# Reviewing a minibinder against an anti-sigma factor antagonist

An isoleucine projects from a helix of the target, an anti-sigma factor antagonist from Geodermatophilaceae, offering a greasy foothold close to two arginines. An 80-residue helical minibinder is modelled against this surface. All structures here, and all verdicts on binding, come from computation rather than experiment.

Target: MTASSLDCVQAEPVFTGVVPTPSALVTLAVAGSASHPQLTVTGEVDCSSAPEVRAVLDQLVDAAPTEVVVDLTCVTFLDSAGLSSLAAAHRRALAAGGRLRVLAATRAVIRPLQITGLWDLLDGQQVDTLAC

Starting binder: SRAERIRRRVNRFIERAFRRTGDRRIYRLFTRNLHIFLFVLELYGDEARAEEAIRELMDDYEDPSERERLESFFREFLAD

In silico complex, binder last:
Amino acid sequence: MTASSLDCVQAEPVFTGVVPTPSALVTLAVAGSASHPQLTVTGEVDCSSAPEVRAVLDQLVDAAPTEVVVDLTCVTFLDSAGLSSLAAAHRRALAAGGRLRVLAATRAVIRPLQITGLWDLLDGQQVDTLAC
Amino acid sequence: SRAERIRRRVNRFIERAFRRTGDRRIYRLFTRNLHIFLFVLELYGDEARAEEAIRELMDDYEDPSERERLESFFREFLAD
Repeated sequence: MTASSLDCVQAEPVFTGVVPTPSALVTLAVAGSASHPQLTVTGEVDCSSAPEVRAVLDQLVDAAPTEVVVDLTCVTFLDSAGLSSLAAAHRRALAAGGRLRVLAATRAVIRPLQITGLWDLLDGQQVDTLAC
Repeated sequence: SRAERIRRRVNRFIERAFRRTGDRRIYRLFTRNLHIFLFVLELYGDEARAEEAIRELMDDYEDPSERERLESFFREFLAD
């Protein structure tokens, strides 16, 4: 996979760094190890940007990680397309012997996850401090 | 199908909210909440649970004037 527009992360042999997105609504960054990757999502996840989030989650899950942490602490808007992408990626991770877990900080993200039952399903963890 | 009819109804209310409010923030919140209604309905097959999801989201909204406008739109949608 080519990631020609990524900011350089020179020490990491696995796909890491900023992932180019066609939508300007999100910025995606990958860090961590192949077995415990973390996807950081910044911005707004809606029907136009959720497919981009889903594509990166699928790539991470394809490596059969033990756990993917999805960091939503800098997400300012989350709709049903984002919820669907998280749920689907989690199912794929479970089928591969792993799981997803989410971090969130804002009511705009935590409440939709709680109301839909995904907060508990994805072992949601609230982070009280925003670094965005 | 029933899901298609509900989806078309959601789309009509989203368009109506845009024309009536003219406020992009209100339009976006209204759109999100109606799409969460569809998500819950498709996931659980339960209209009452989907309606409760909208009501719970509305109860969390802090700005009183914007909440009142959103509540008015949601009441109209739920009654339709």

The binder's second helix places Phe39 among target Ser80, Leu83, Ser84, Thr116 and Leu118, while its third covers the isoleucine, Ile115, and faces target Arg107 and Arg111. Every edit is to the binder, and each design is compared with the baseline, the best design so far.

## 1. E56Q + E62K

Glu56, on the third helix, rests against target Ile115, and loop residue Glu62 grazes target Arg107. The pair is predicted to spare affinity, and the baseline stays. Gln56 keeps its contact while Lys62 has none, suggesting that neither acid is essential.

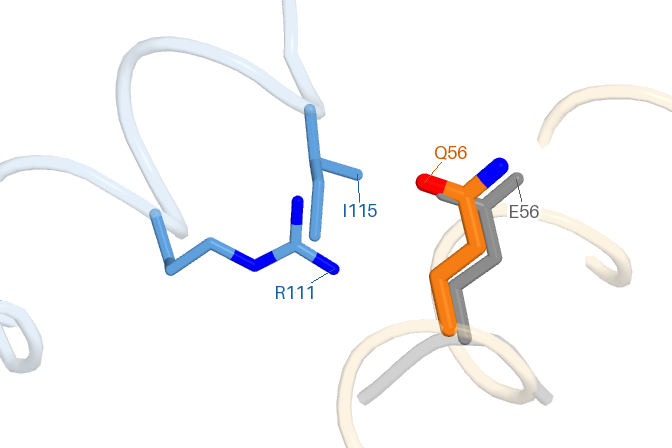
E56Q beside target Arg111 and Ile115, with the old side chain gray, the new one orange and target residues blue. Throughout, dashed lines are the polar contacts of just the one model drawn; the text goes by what most predictions agree on, which may be fewer bonds.

## 2. N11R + D60E

Asn11, on the first helix, makes no lasting contact; Asp60, on the third, forms salt bridges with target Arg107 and Arg111. These edits make for a better predicted binder, which becomes the baseline. The pose shifts, bringing binder Glu42 against target Leu6 and binder Tyr44 against target Thr116. Arg11 stays clear and Glu60 only brushes the arginines, so the repositioning may explain the gain.

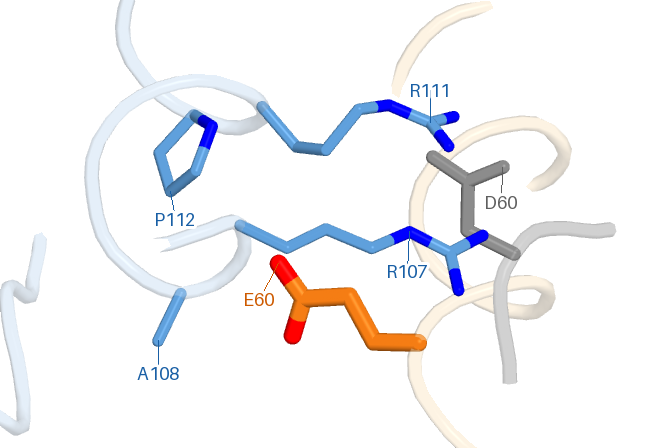
D60E near target Arg107, Ala108, Arg111 and Pro112.

## 3. I36F + E42W

On the second helix, Ile36 touches target Leu83 and Glu42 touches target Leu6. Swapped into the baseline, the aromatics severely impair predicted binding and are dropped. No reliable pose emerges. Either ring may be too bulky for its place.

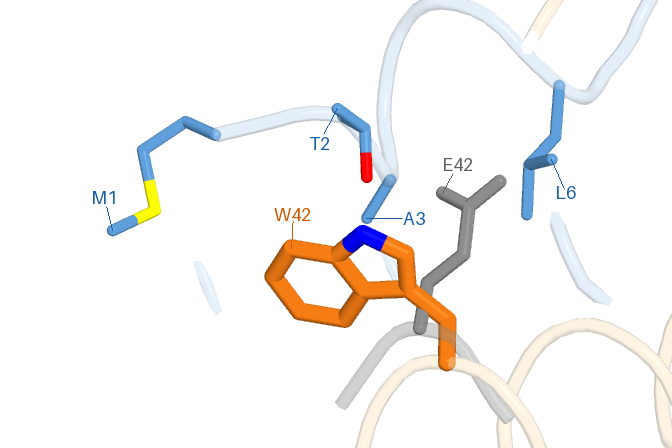
E42W overlaid on the earlier pose, near target Met1, Thr2, Ala3 and Leu6.

## 4. F39Y + E56K

Phe39 nestles among target Leu6, Leu83, Ser84, Thr116 and Leu118, and Glu56 lies against target Ile115. For predicted binding, the pair is very harmful and is discarded. The binder's placement becomes uncertain. Burying a hydroxyl among leucines could be costly, as could putting lysine near the target's arginines.

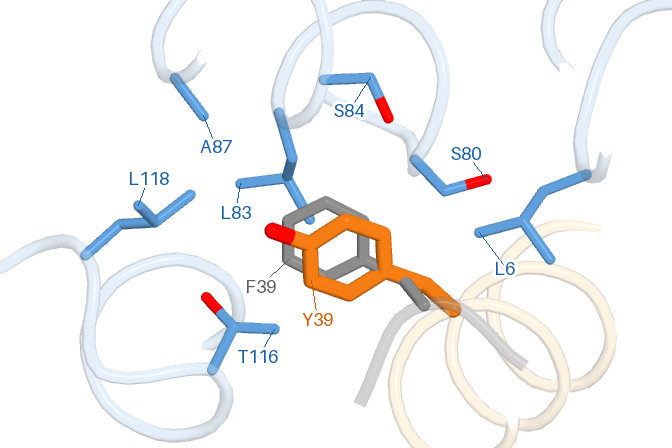
F39Y with target Leu6, Leu83, Ser84, Thr116 and Leu118.

## 5. Y27F + L43M

Both sit on the second helix, where Tyr27 has no steady partner and Leu43 skims target Thr116. The edits are expected to strengthen the complex and are carried forward. In a shifted pose, Met43 reaches target Leu118, Phe27 remains unengaged, and binder Glu42 leaves target Leu6. Methionine's flexible reach plausibly helps, though its effect is not isolated.

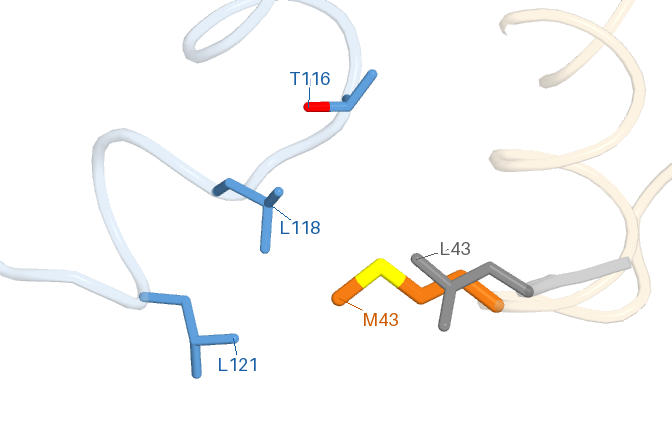
L43M beside target Thr116, Leu118 and Leu121.

## 6. F18I + R32W

Phe18, on the first helix, is off the interface. Arg32, on the second, lies against target Phe77 and Asp79 and hydrogen-bonds to the backbone of target Leu78. The pair appears to compromise modelled binding badly and is set aside. No convincing complex forms, perhaps because a rigid indole cannot reproduce arginine's polar contact.

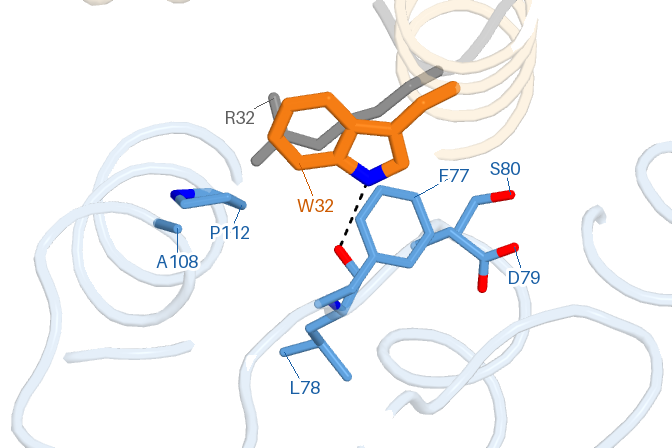
R32W near target Phe77, Leu78, Asp79 and Ser80.

## 7. R32I + I36L + E56L + E60L

Arg32 holds the backbone of target Leu78, while Ile36, Glu56 and Glu60 touch target Leu83, Ile115 and Arg111 respectively. The combination greatly compromises predicted affinity, leaving the baseline in place. There is no dependable pose to inspect. Replacing three charged residues with hydrocarbon may leave polar target groups without partners.

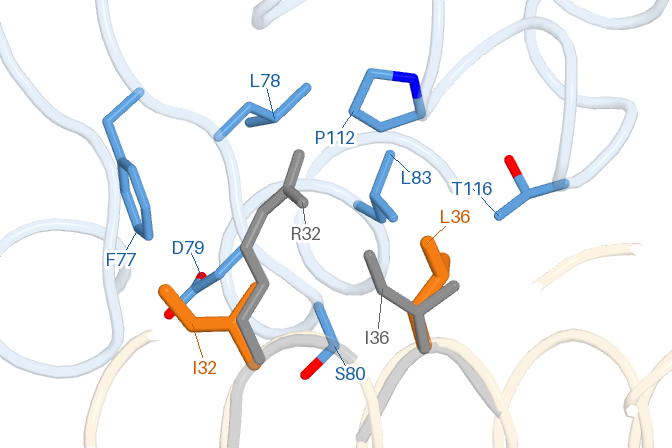
R32I and I36L overlaid on the earlier pose, near target Phe77, Leu78, Asp79 and Leu83.

## 8. I14A + F27Y

Ile14, on the first helix, touches target Leu6; Phe27 has no regular contact. These edits make for a much worse predicted binder and are not kept. The model cannot settle on a pose. Earlier designs tolerated Tyr27, so suspicion falls on Ala14, which may remove support from the interface or the binder's own fold.

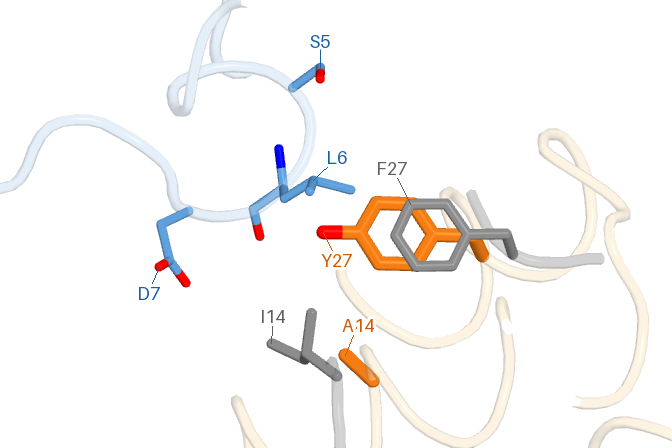
F27Y and I14A overlaid on the earlier pose, near target Ser5, Leu6 and Asp7.

## 9. F18I + L57M

Phe18 is unengaged, and Leu57, on the third helix, presses against target Ile115. Introduced into the baseline, the changes impair predicted binding and are abandoned. Met57 keeps the contact, but the pose moves: binder Ile36 loses target Leu83 as binder Arg7 gains target Leu6. Because a pose survives with Ile18, R32W looks the likelier cause of the collapse in design 6.

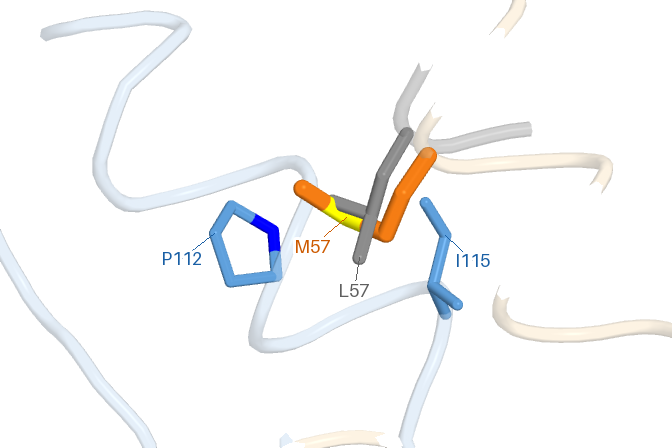
L57M beside target Pro112 and Ile115.

## 10. R32N + F39L

Arg32 contacts target Phe77, Leu78 and Asp79, while Phe39 spans target Leu83, Ser84, Thr116 and Leu118. For predicted binding, the pair is highly beneficial and becomes the baseline. The binder resettles, with Asn32 hydrogen-bonding to both the side chain and backbone of target Ser80, and Leu39 keeping only Leu83 and Ser84. Binder Arg28 gives up target Glu44, Asp46 and Phe77. The smaller side chains may let the helix seat better, outweighing the lost contacts.

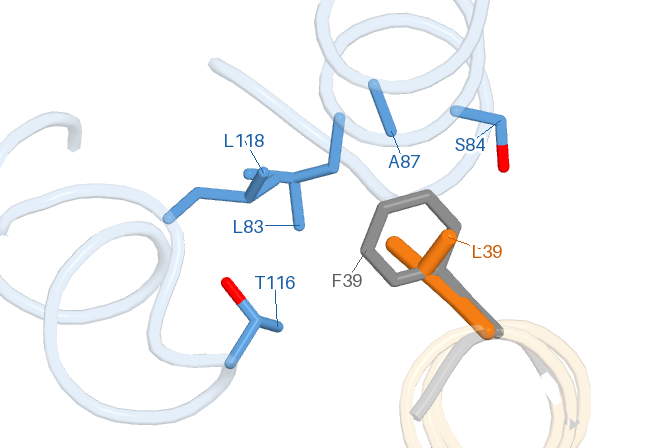
F39L among target Leu83, Ser84, Ala87, Thr116 and Leu118.

## 11. R28I + N32T

Arg28, on the second helix, now touches target Ala11, and Asn32 bonds to target Ser80. The edits are expected to weaken the complex greatly and are rejected. The pose shifts, Ile28 just grazes target Val9, and Thr32 has no steady partner. Threonine probably lacks the reach and geometry of asparagine's amide.

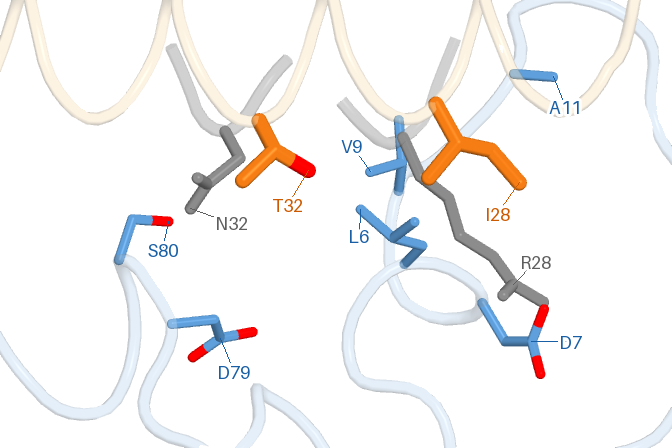
R28I and N32T near target Val9, Ala11, Asp79 and Ser80.

## 12. A3R + F18Y + L41V + E56Q

Ala3, Phe18 and Leu41 make no lasting contacts; Glu56 touches target Ile115 and forms a salt bridge with target Arg111. The set appears to boost modelled binding and is adopted. Tyr18 meets target Leu6, Gln56 keeps Ile115 without the bridge, and Arg3 and Val41 stay clear. The added contact may help, but no single edit can take the credit.

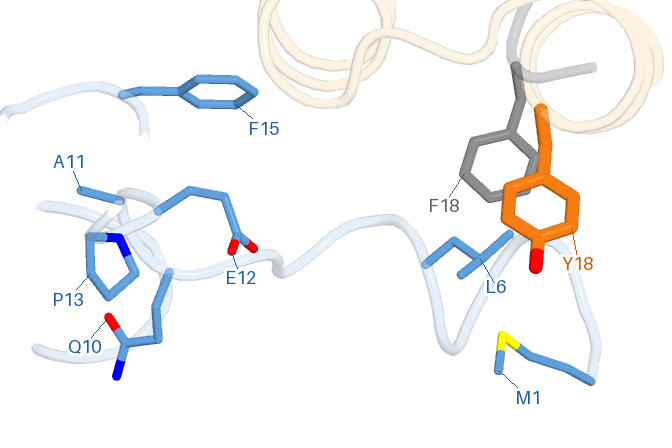
F18Y near target Met1, Leu6, Glu12 and Pro13.

## 13. R24H + R25K + I36Q + Q56S

Early in the second helix, Arg24 touches target Glu12 and Arg25 is free. Ile36 covers target Ser80 and Leu83, and Gln56 meets target Ile115. The set sharply reduces predicted affinity and is dropped. His24 and Lys25 lack partners, and Ser56 scarcely reaches Ile115. Gln36 keeps both contacts, but its amide probably suits a leucine neighbour poorly.

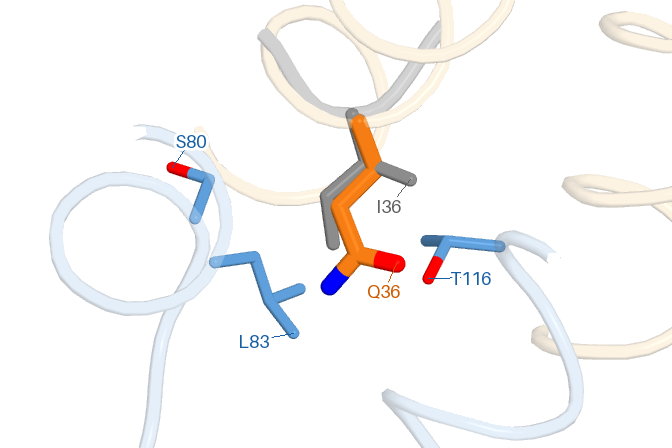
I36Q beside target Ser80, Leu83 and Thr116.

## 14. R25F + Q56V

Arg25 has no partner, and Gln56 leans on target Ile115. These edits make for a worse predicted binder, so the baseline stands. Phe25 stays unengaged and Val56 retains Ile115. Binder Tyr18 gains target Pro13, but binder Glu60 stops resting against target Arg111, a loss that may matter more.

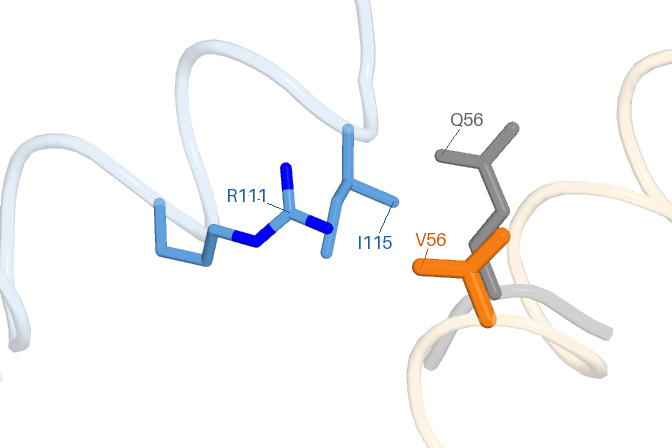
Q56V beside target Arg111 and Ile115.

## 15. R11D + R24P + N33Y + Q56E

Arg11 brushes target Ala3 and Ser4, Arg24 touches target Glu12, Asn33 is free, and Gln56 meets target Ile115. Together the changes impair predicted binding and are discarded. Asp11, Pro24 and Tyr33 make no steady contacts in the shifted pose. Glu56 regains its bridge to target Arg111, but binder Glu60 loses its packing there, so the acids may compete. Proline could also disturb the second helix.

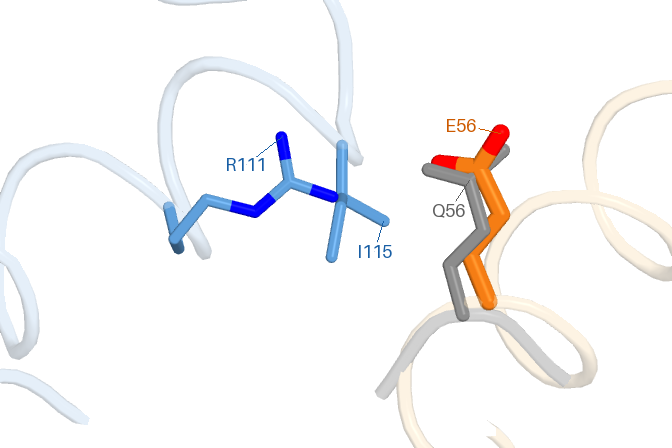
Q56E beside target Arg111 and Ile115.

## 16. M43L + A53I

Met43 touches target Leu118, and Ala53, on the third helix, skims target Ile115. For predicted binding, the pair is harmful and is not retained. Leu43 keeps Leu118 and Ile53 gains a fuller contact with Ile115, but binder Gln56 and Glu60 lose their packing against target Ile115 and Arg111. The added bulk may crowd them away.

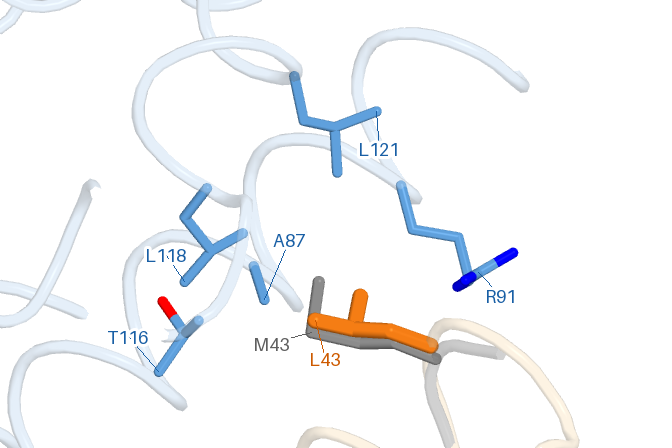
M43L near target Ala87, Thr116, Leu118 and Leu121.

## 17. E15Q + R25K + L39M + Q56W

Glu15 touches target Ala3, Arg25 is free, Leu39 meets target Leu83 and Ser84, and Gln56 meets target Ile115. The edits are expected to weaken the complex greatly and are set aside. Gln15 and Lys25 lack partners, Trp56 keeps Ile115, and Met39 adds target Thr116 and Leu118. The pose shifts, so these larger side chains may be displacing the helices despite the extra contacts.

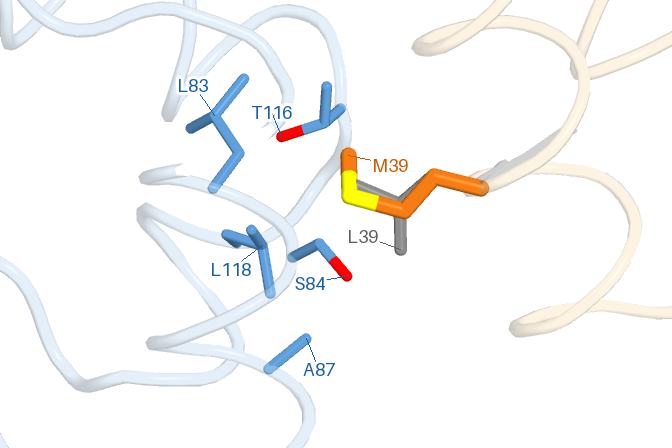
L39M among target Leu83, Ser84, Thr116 and Leu118.

## 18. E15Y + Y18R + F27K + R28E

Glu15 touches target Ala3, Tyr18 and Phe27 flank target Leu6, and Arg28 grazes target Val9. The set appears neutral for modelled binding, and the baseline is unchanged. None of the new residues holds a steady contact, suggesting that these links to the target's N-terminus contribute little.

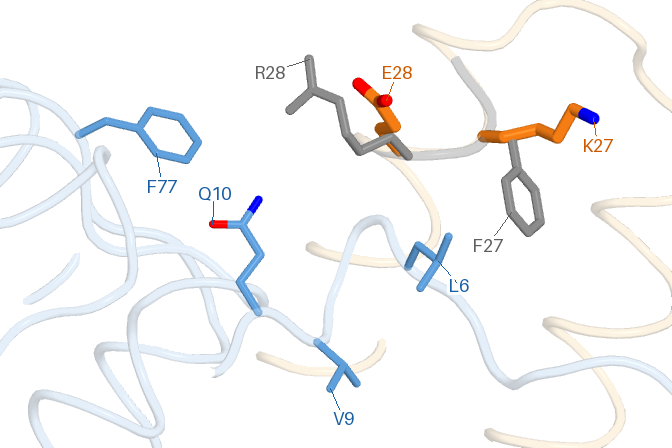
R28E and F27K near target Leu6, Val9, Gln10 and Phe77.

## What this target wants

Design 12 is the best overall, combining the edits of designs 2, 5, 10 and 12. It has a confidently modelled interface and is predicted to bind far better than the start.

Final binder: SRRERIRRRVRRFIERAYRRTGDRRIFRLFTNNLHIFLLVVEMYGDEARAEEAIRQLMDEYEDPSERERLESFFREFLAD

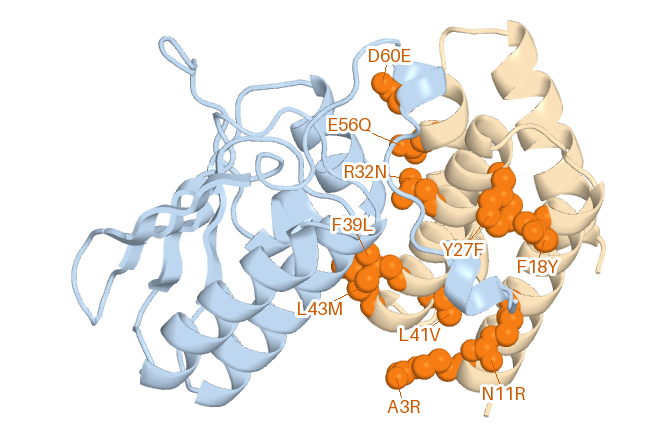
The final complex, with the target pale blue, the binder pale orange and side chains that differ from the start as orange spheres.

Because edits came in groups, preferences at single positions are inferences. On the second helix, the predictions favor Asn32, whose compact amide bonds to target Ser80, followed by moderately sized hydrophobic residues: Ile36 and Leu39 against target Leu83, Val40 against Thr116, and Met43 against Leu118. Binder His35 and Tyr44, never varied, hydrogen-bond to target Asp7 and the backbone of Thr116.

On the third helix, they favor Gln56 and Leu57 around target Ile115, with an acid at 60; in the final model Glu60 bridges target Arg107 and Arg111. Binder positions 15, 18, 27 and 28 look more permissive, although Ile14 seems worth keeping.

The predictions discourage hydrophobic residues or threonine at 32, aromatic or polar replacements at 36, larger side chains at 39, and crowding around target Ile115. They favor a well-seated pair of helices even when that costs some contacts.